Reading a nanobody interface, one trial at a time

The target is an OmpA-like domain-containing protein from Verrucomicrobia subdivision 6, possibly just one domain of it: MRVEGHTDSDPIASVLAQYYPTNWELSTARAAAAVRTLQATGMVPAERLAAVGYGDSHPVAPNDTVEGKAKNRRVEIIFKPIPKP

The starting binder is a nanobody of 124 residues: QVQLVESVGGLVQPGDSLRLSCAASGPGVNDYSIAWFRQVPGKEREFVSHIDGESLLEYADSVEGRFTISRDSAKRTVYLQMNTLAPEDTAAYYCAAGPPFIPNWYLAEKYDSWGQGTLVTVSS

Here is the predicted structure of the unmutated complex.
């Protein structure tokens, strides 16, 4: 299972830049947060999880509207169809 | 730089519902994680709920299934819907803002900005 993080195109707020200098770090952290949530369910073993950040490079909506930016701030889950024993 | 204002709380009866809102202002406010904590006088602040992004939600065990956190990014507001309230839910409720997507979301010291608090009283 691959967890993919995305951002909108806004630059990181200056007060947050110490944690996430660019949308690359932010998107990767978003993916990691989702991985931790999935792992806590106990339904997916850790060795089947991967976190990937794409920054703002894969928009699904325009970045010039509030609604479009909200759609781009997302996590996508790519399932691998291998059943757990 | 982020400012947080909680809605007015209230006095309610056991079994009632109440919705709190946390209005956020300041630069980059929609990028922050938002959490609710509560505090009974003389005790430490207790984690209640946390939202990262639009849909990464966490709850303390004591409120899971009864409380729901949500976010409206257009209004820059986070809501805490509190259902099936009981006297043990009586506390001052605080919203807090901190860096998004941290692993230690349940720790109060990870949050940089705090609201003034709002009192919720559930009669015994």
């Amino acid at each position: 299972m691959r967890v993919e993080g995305h951002t909108d195109s806004d630059p990181i707020a200056s007060v947050l830049a110490q944690y996430y200098p660019t949308n690359w770090e932010l998107s990767t952290a978003r993916a990691a947060a989702a991985v931790r949530t999935l792992q806590a369910t106990g339904m997916v073993p850790a060795e089947r999880l991967a976190a990937v950040g794409y920054g703002d490079s894969h928009p699904v909506a325009p970045n010039d509207t509030v609604e479009g930016k909200a759609k781009n701030r997302r996590v996508e889950i790519i399932f691998k169809p291998i059943p757990k024993p | 730089q982020v400012q947080l204002v909680e809605s007015v709380g209230g006095l309610v009866q056991p079994g009632d519902s109440l919705r709190l809102s946390c209005a956020a202002s300041g630069p980059g406010v929609n990028d922050y994680s938002i959490a609710w904590f509560r505090q009974v006088p003389g005790k430490e602040r207790e984690f209640v709920s946390h939202i990262d992004g639009e849909s990464l939600l966490e709850y303390a065990d004591s409120v899971e299934g009864r409380f729901t956190i949500s976010r409206d990014s257009a209004k820059r507001t986070v809501y805490l819907q509190m259902n099936t309230l009981a006297p043990e839910d009586t506390a001052a409720y605080y919203c807090a803002a901190g860096p998004p997507f941290i692993p230690n979301w349940y720790l109060a010291e990870k949050y940089d900005s705090w609201g003034q608090g709002t009192l919720v009283t559930v009669s015994s």

The site is mostly helical. The binder's CDR1 rests Tyr32 against target Val15 and Leu16, while CDR2 places Leu56 on target Ala33 and Ala34 and pairs Glu54 with target Arg73. In CDR3, Pro99, Pro100, Phe101 and Pro103 cover target residues from Leu16 to Arg36. Numbering runs sequentially along each chain, with no antibody scheme.

The structures and binding effects described here are computed predictions, not measurements. Every swap is made in the binder, and each trial builds on and is compared with the current lead, initially the starting design.

1. What happens with aspartate in place of Gly53, alanine in place of Pro100 and tyrosine in place of Phe101? Prediction: binding is weaker. Ala100 keeps the backbone hydrogen bond to target Tyr20 but loses proline's packing against it and Leu16. Tyr101 adds a hydrogen bond to target Arg30, which Asp53 only grazes. The lost packing may outweigh the gains, though no swap is isolated.

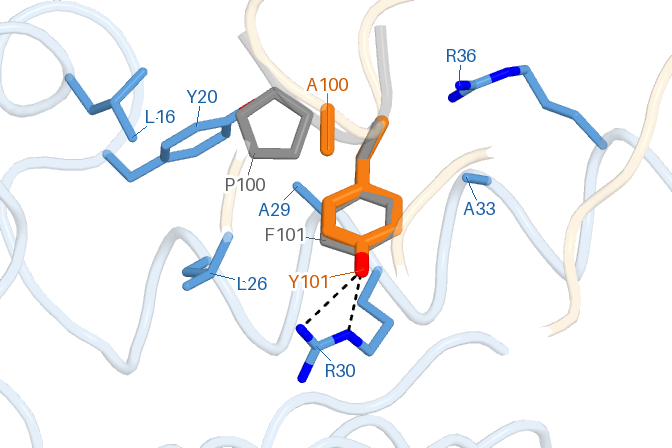
Tyr101 and Ala100 near target Leu16, Tyr20 and Arg30, with old side chains gray, new ones orange and target residues blue. Dashes in these pictures mark polar contacts in a single prediction; a bond that most other predictions lack is treated as absent in the text.

2. How does the binder fare with phenylalanine in place of Tyr32, tryptophan in place of Phe101 and methionine in place of Pro103? Prediction: it is far less likely to bind, and the model finds no reliable placement. The original residues touched target Val15 and Leu16, the Leu26 to Ala33 patch, and Arg36, respectively. Crowding or a loosened CDR3 could be responsible.

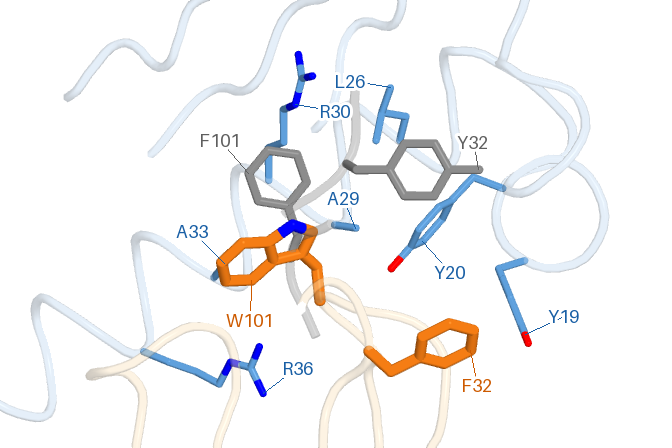
Trp101 and Phe32, shown with target Tyr20, Leu26, Arg30 and Ala33.

3. What about serine in place of Phe101? Prediction: binding is about unchanged, and the lead stays. Of the ring's partners, target Leu26, Ala29, Arg30 and Ala33, serine reaches only Ala29, but the backbone hydrogen bond to target Arg36 survives. Binder Asp31 gains a salt bridge to target Arg30, and binder Pro100 reaches target Leu26, so neighbors may compensate.

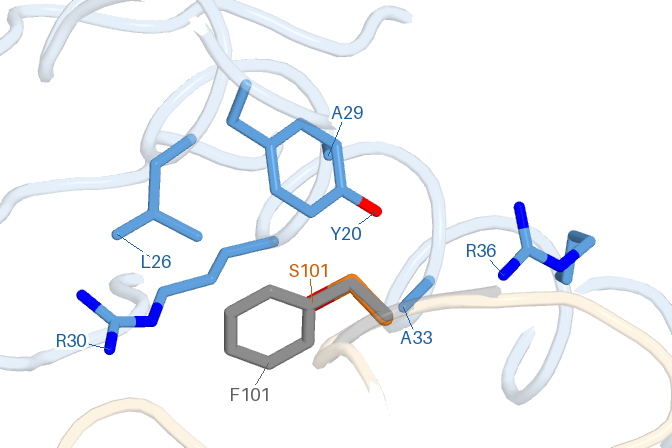
Ser101 among target Leu26, Ala29, Arg30, Ala33 and Arg36.

4. What does glutamate in place of Pro99 do? Prediction: it is expected to reduce affinity sharply, leaving no dependable pose. Proline lay against target Tyr19. A charged side chain probably suits that aromatic surface poorly, since shedding its surrounding water is costly.

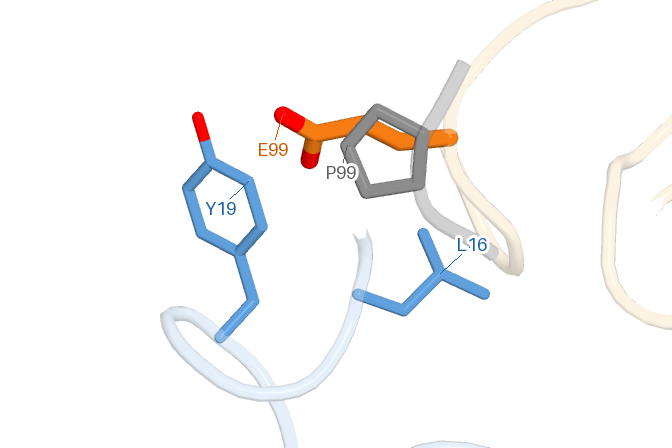
Glu99 beside target Leu16 and Tyr19.

5. What follows from serine in place of Gly53, isoleucine in place of Phe101 and glutamate in place of Asp112? Prediction: the set is computed to be highly unfavorable, and the binder's position becomes uncertain. Gly53 and Asp112 only brushed target Arg30 and Tyr19, respectively. Since serine is tolerated at 101, losing the ring is not an adequate explanation, and the cause remains open.

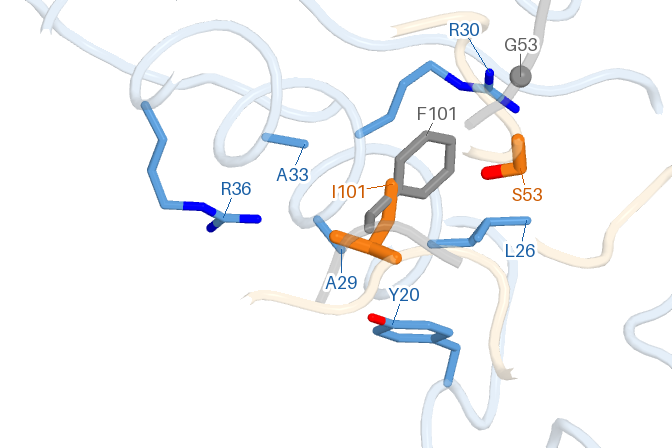
Ile101 and Ser53, laid onto the lead's pose, with target Leu26, Arg30 and Ala33.

6. What is the effect of glutamate in place of Asp31, histidine in place of Glu54 and leucine in place of Phe101? Prediction: binding is much weaker, with no trustworthy pose. Histidine cannot supply the negative charge that paired Glu54 with target Arg73. That is a plausible cause, although the other swaps may contribute.

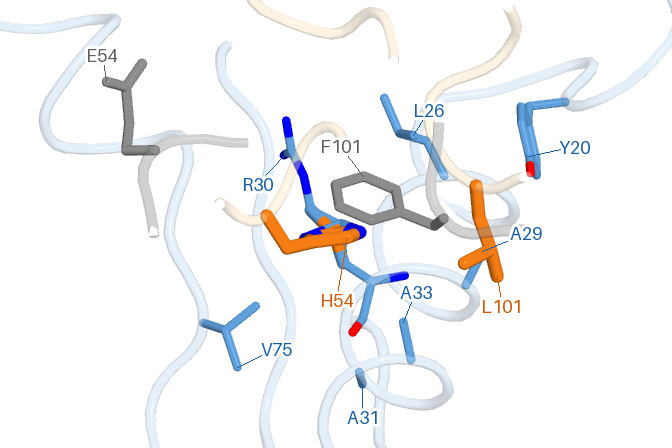
Leu101 and His54, shown with target Leu26, Arg30, Ala33 and Val75.

7. What comes of phenylalanine in place of both Tyr32 and Leu56? Prediction: the pair is expected to enhance affinity, and this becomes the current lead. Phe32 keeps tyrosine's contacts with target Val15 and Leu16, which need no hydroxyl. Phe56 still covers target Ala33 and Ala34 and extends to Arg30 and Val75. The broader coverage may help, but the swaps share the credit.

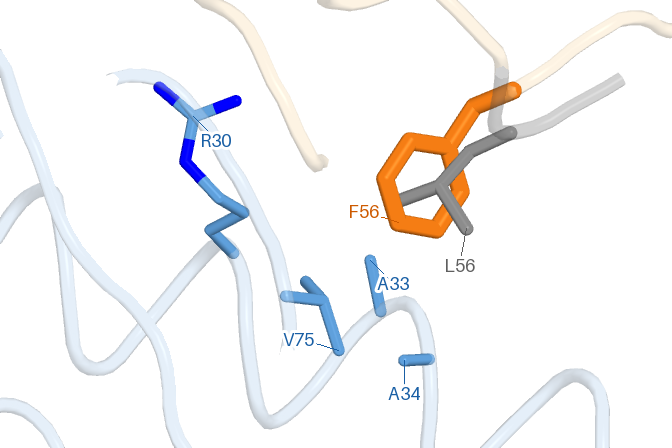
Phe56 with target Arg30, Ala33, Ala34 and Val75.

8. What does isoleucine in place of Glu54 bring? Prediction: the binder is far less likely to bind, by the model, and has no convincing placement. A hydrocarbon side chain cannot form glutamate's salt bridge with target Arg73. Because this swap comes alone, it is good evidence that the acid matters.

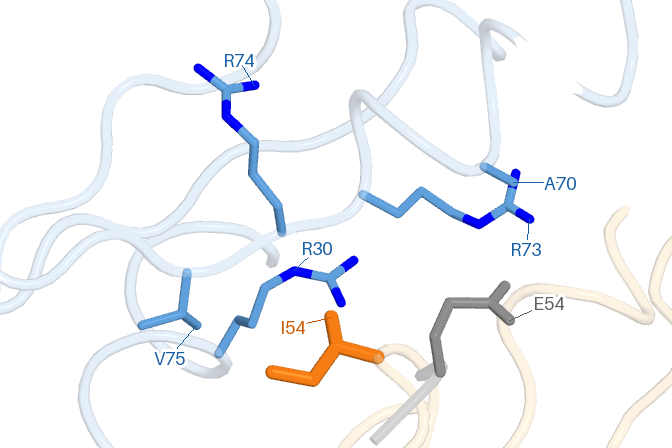
Ile54, laid onto the lead's pose, near target Arg30, Ala70 and Arg73.

9. How about tryptophan in place of Phe56? Prediction: the swap is expected to hurt. Tryptophan still touches target Ala33, Ala34 and Val75 but gives up Arg30. Its larger ring system gains no new partner and may fit awkwardly over the small alanines.

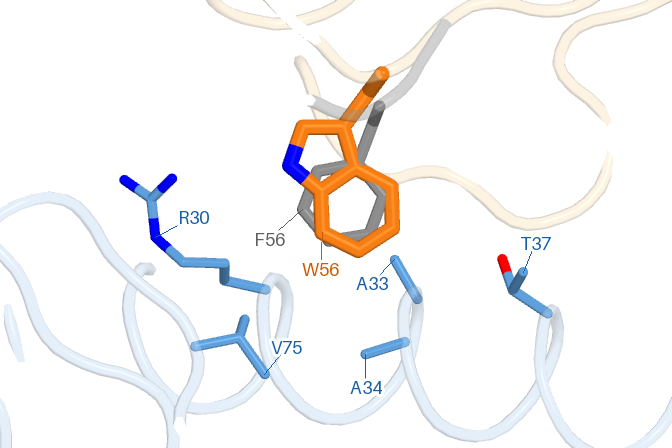
Trp56 near target Arg30, Ala33, Ala34 and Val75.

10. What happens with threonine in place of Ile102? Prediction: the swap is computed to be roughly neutral, and it is not kept. Either side chain only skims target Tyr20 and Arg36, so added polarity probably has little to disturb.

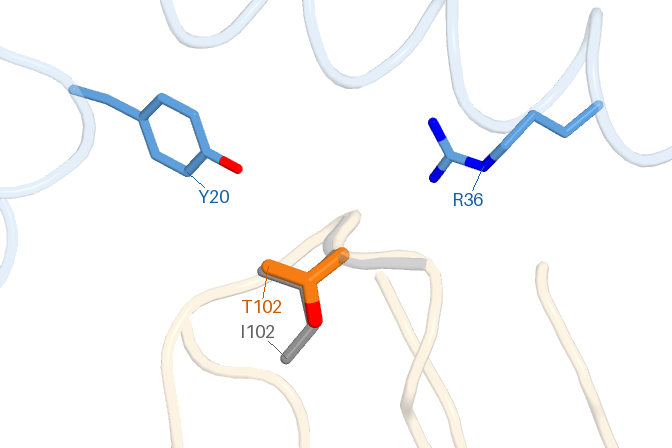
Thr102 with target Tyr20 and Arg36.

11. What does isoleucine in place of Pro99 do? Prediction: binding is stronger, and Ile99 joins the current lead. Proline touched only target Tyr19, whereas isoleucine meets Tyr20 as well. A branched, nonpolar side chain appears to suit these aromatic rings, consistent with glutamate's poor showing here.

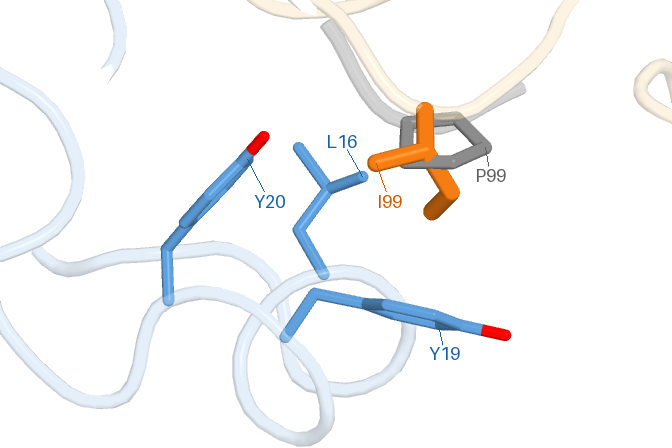
Ile99 beside target Leu16, Tyr19 and Tyr20.

12. How does the binder fare with tyrosine in place of Phe56, aspartate in place of Glu58 and valine in place of Phe101? Prediction: affinity is expected to fall steeply. Tyr56 trades its packing for a hydrogen bond to target Thr37, which Asp58 no longer brushes. Val101 loses target Leu26, Ala33 and the backbone bond to Arg36. Binder Asp31 and Asp52 gain polar links to target Arg30, but these apparently cannot offset so much lost packing.

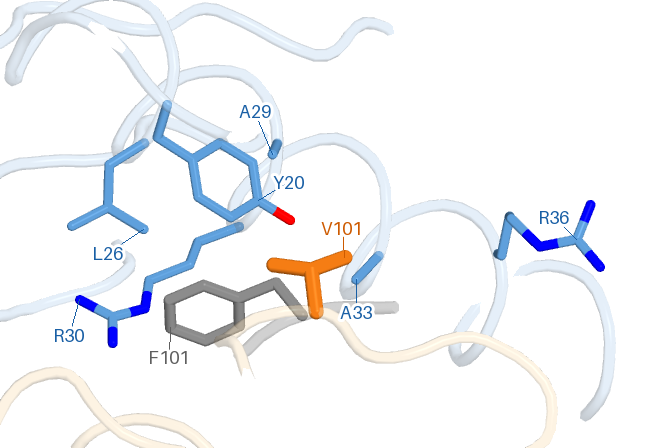
Val101 among target Leu26, Ala29, Arg30, Ala33 and Arg36.

13. What follows from serine in place of Asp31, isoleucine in place of Asp52 and phenylalanine in place of Pro100? Prediction: binding is far weaker, and the model cannot settle on a pose. Asp31 sat near the like charge of target Asp8, and Asp52 had no consistent partner. Pro100 nestled against target Leu16 and Tyr20, so its replacement is a reasonable suspect, though untested alone.

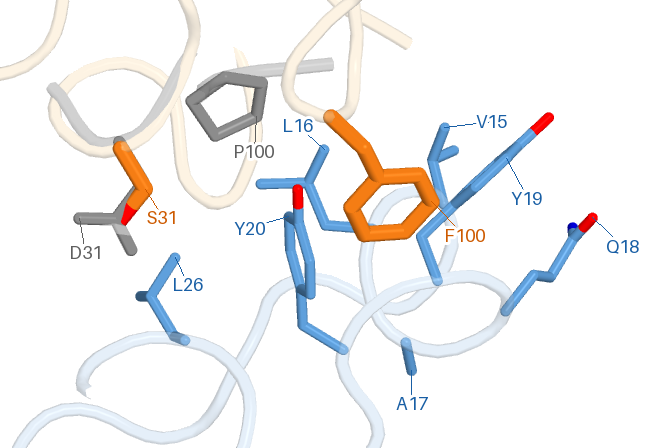
Phe100 and Ser31, laid onto the lead's pose, with target Leu16, Tyr19 and Tyr20.

14. What about phenylalanine in place of Asp31 and threonine in place of Ile102? Prediction: the pair is expected to hurt badly, with no reliable complex emerging. Thr102 was neutral in an earlier lead, which points toward Phe31. Removing a negative charge near target Asp8 should relieve repulsion, so the old contacts do not explain this result.

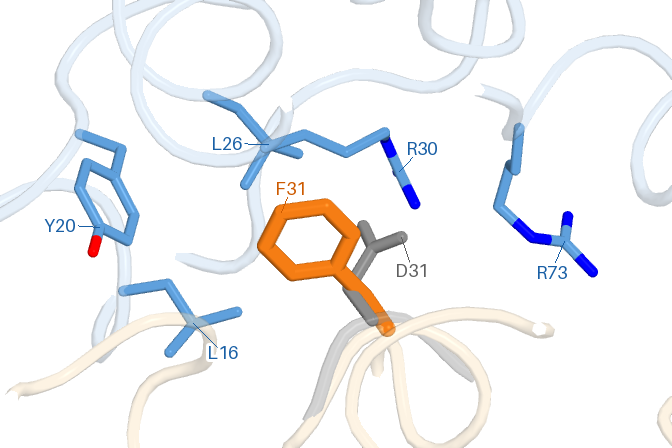
Phe31, laid onto the lead's pose, near target Leu16, Leu26, Arg30 and Arg73.

15. What comes of isoleucine in place of Phe56, aspartate in place of Glu58 and valine in place of Ile99? Prediction: the binder is more likely to bind, by the model, and all three swaps enter the current lead. Val99 holds target Tyr19 and Tyr20. Ile56 keeps target Ala33 and Ala34 but releases Arg30 and Val75, while Asp58 has no steady partner. The contacts do not account for the gain, but they suggest that wide reach at 56 is optional.

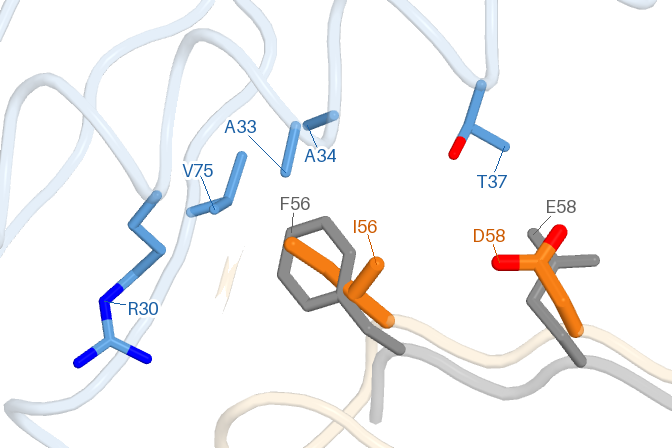
Ile56 and Asp58 near target Ala33, Ala34 and Thr37.

16. What is the effect of asparagine in place of Pro27 and lysine in place of Glu54? Prediction: the pair is computed to be strongly unfavorable, and the pose is unresolved. Pro27 hardly touched target Ala13. Lysine replaces the acidic partner of target Arg73 with a positive charge, a likely problem given the other swaps at 54.

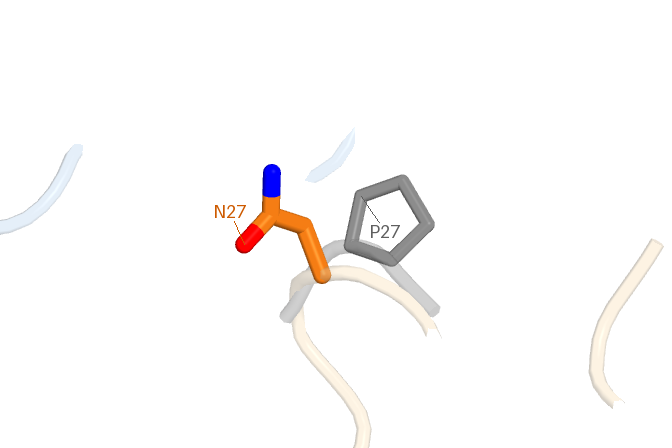
Asn27, laid onto the lead's pose, with no target residue close enough to draw.

17. What happens with tryptophan in place of Phe32, aspartate in place of Ile56 and proline in place of Val99? Prediction: binding is much weaker. Trp32 still meets target Val15 and Leu16, but Asp56 only grazes target Ala33, and Pro99 loses target Tyr20. Binder Pro100 also slips off target Leu16. Thinner nonpolar coverage at several places probably adds up.

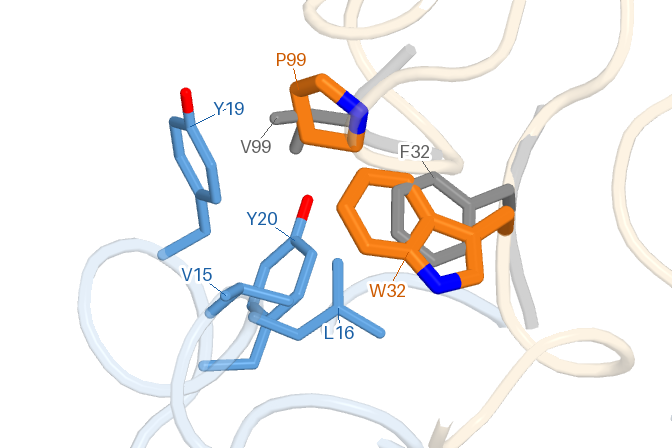
Trp32 and Pro99 with target Val15, Leu16, Tyr19 and Tyr20.

18. What does proline in place of Phe101 do? Prediction: it is expected to reduce affinity greatly, leaving no credible pose. Serine's tolerance in the starting design suggests a backbone problem. Proline restricts the loop's shape and lacks an amide hydrogen, and it may disrupt the backbone bond to target Arg36.

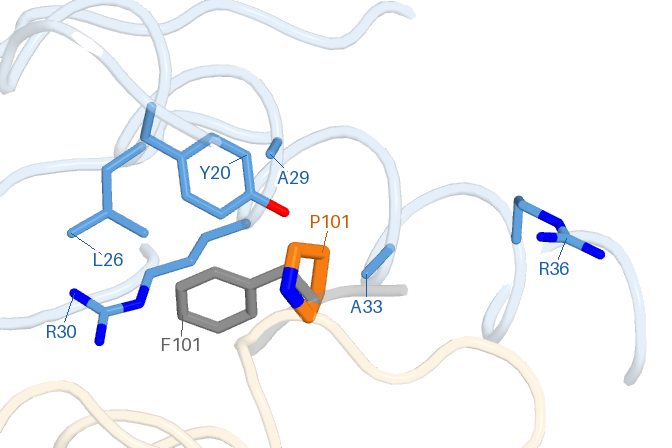
Pro101 among target Leu26, Ala29, Arg30, Ala33 and Arg36.

The best design comes from trial 15 and carries Phe32, Ile56, Asp58 and Val99. Its predicted binding is far stronger than that of the start, and its confidently modelled interface also includes a hydrogen bond from binder framework Ser73 to target Arg73.

Its sequence is: QVQLVESVGGLVQPGDSLRLSCAASGPGVNDFSIAWFRQVPGKEREFVSHIDGESILDYADSVEGRFTISRDSAKRTVYLQMNTLAPEDTAAYYCAAGVPFIPNWYLAEKYDSWGQGTLVTVSS

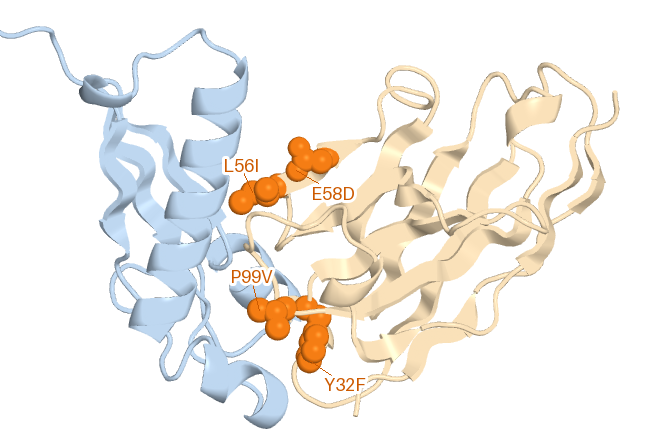
The final complex, with the target pale blue, the binder pale orange and side chains that differ from the start as orange spheres.

For this target, the predictions favor nonpolar packing supported by a salt bridge. They favor glutamate at binder position 54 for target Arg73, and isoleucine or valine at 99 for target Tyr19 and Tyr20. Binder position 56 suits a moderately sized hydrophobic residue over target Ala33 and Ala34, and 32 suits an aromatic one, such as phenylalanine, against target Val15 and Leu16. In CDR3, the best design retains Pro100, Phe101 and Pro103, along with backbone bonds to target Tyr20 and Arg36, although serine is tolerated at 101.

The predictions argue against removing the acid at 54, and against glutamate at 99, tryptophan at 56 and proline at 101. Polar residues at 56 and replacements for Asp31 or Pro100 also look risky, but that evidence comes only from combined swaps.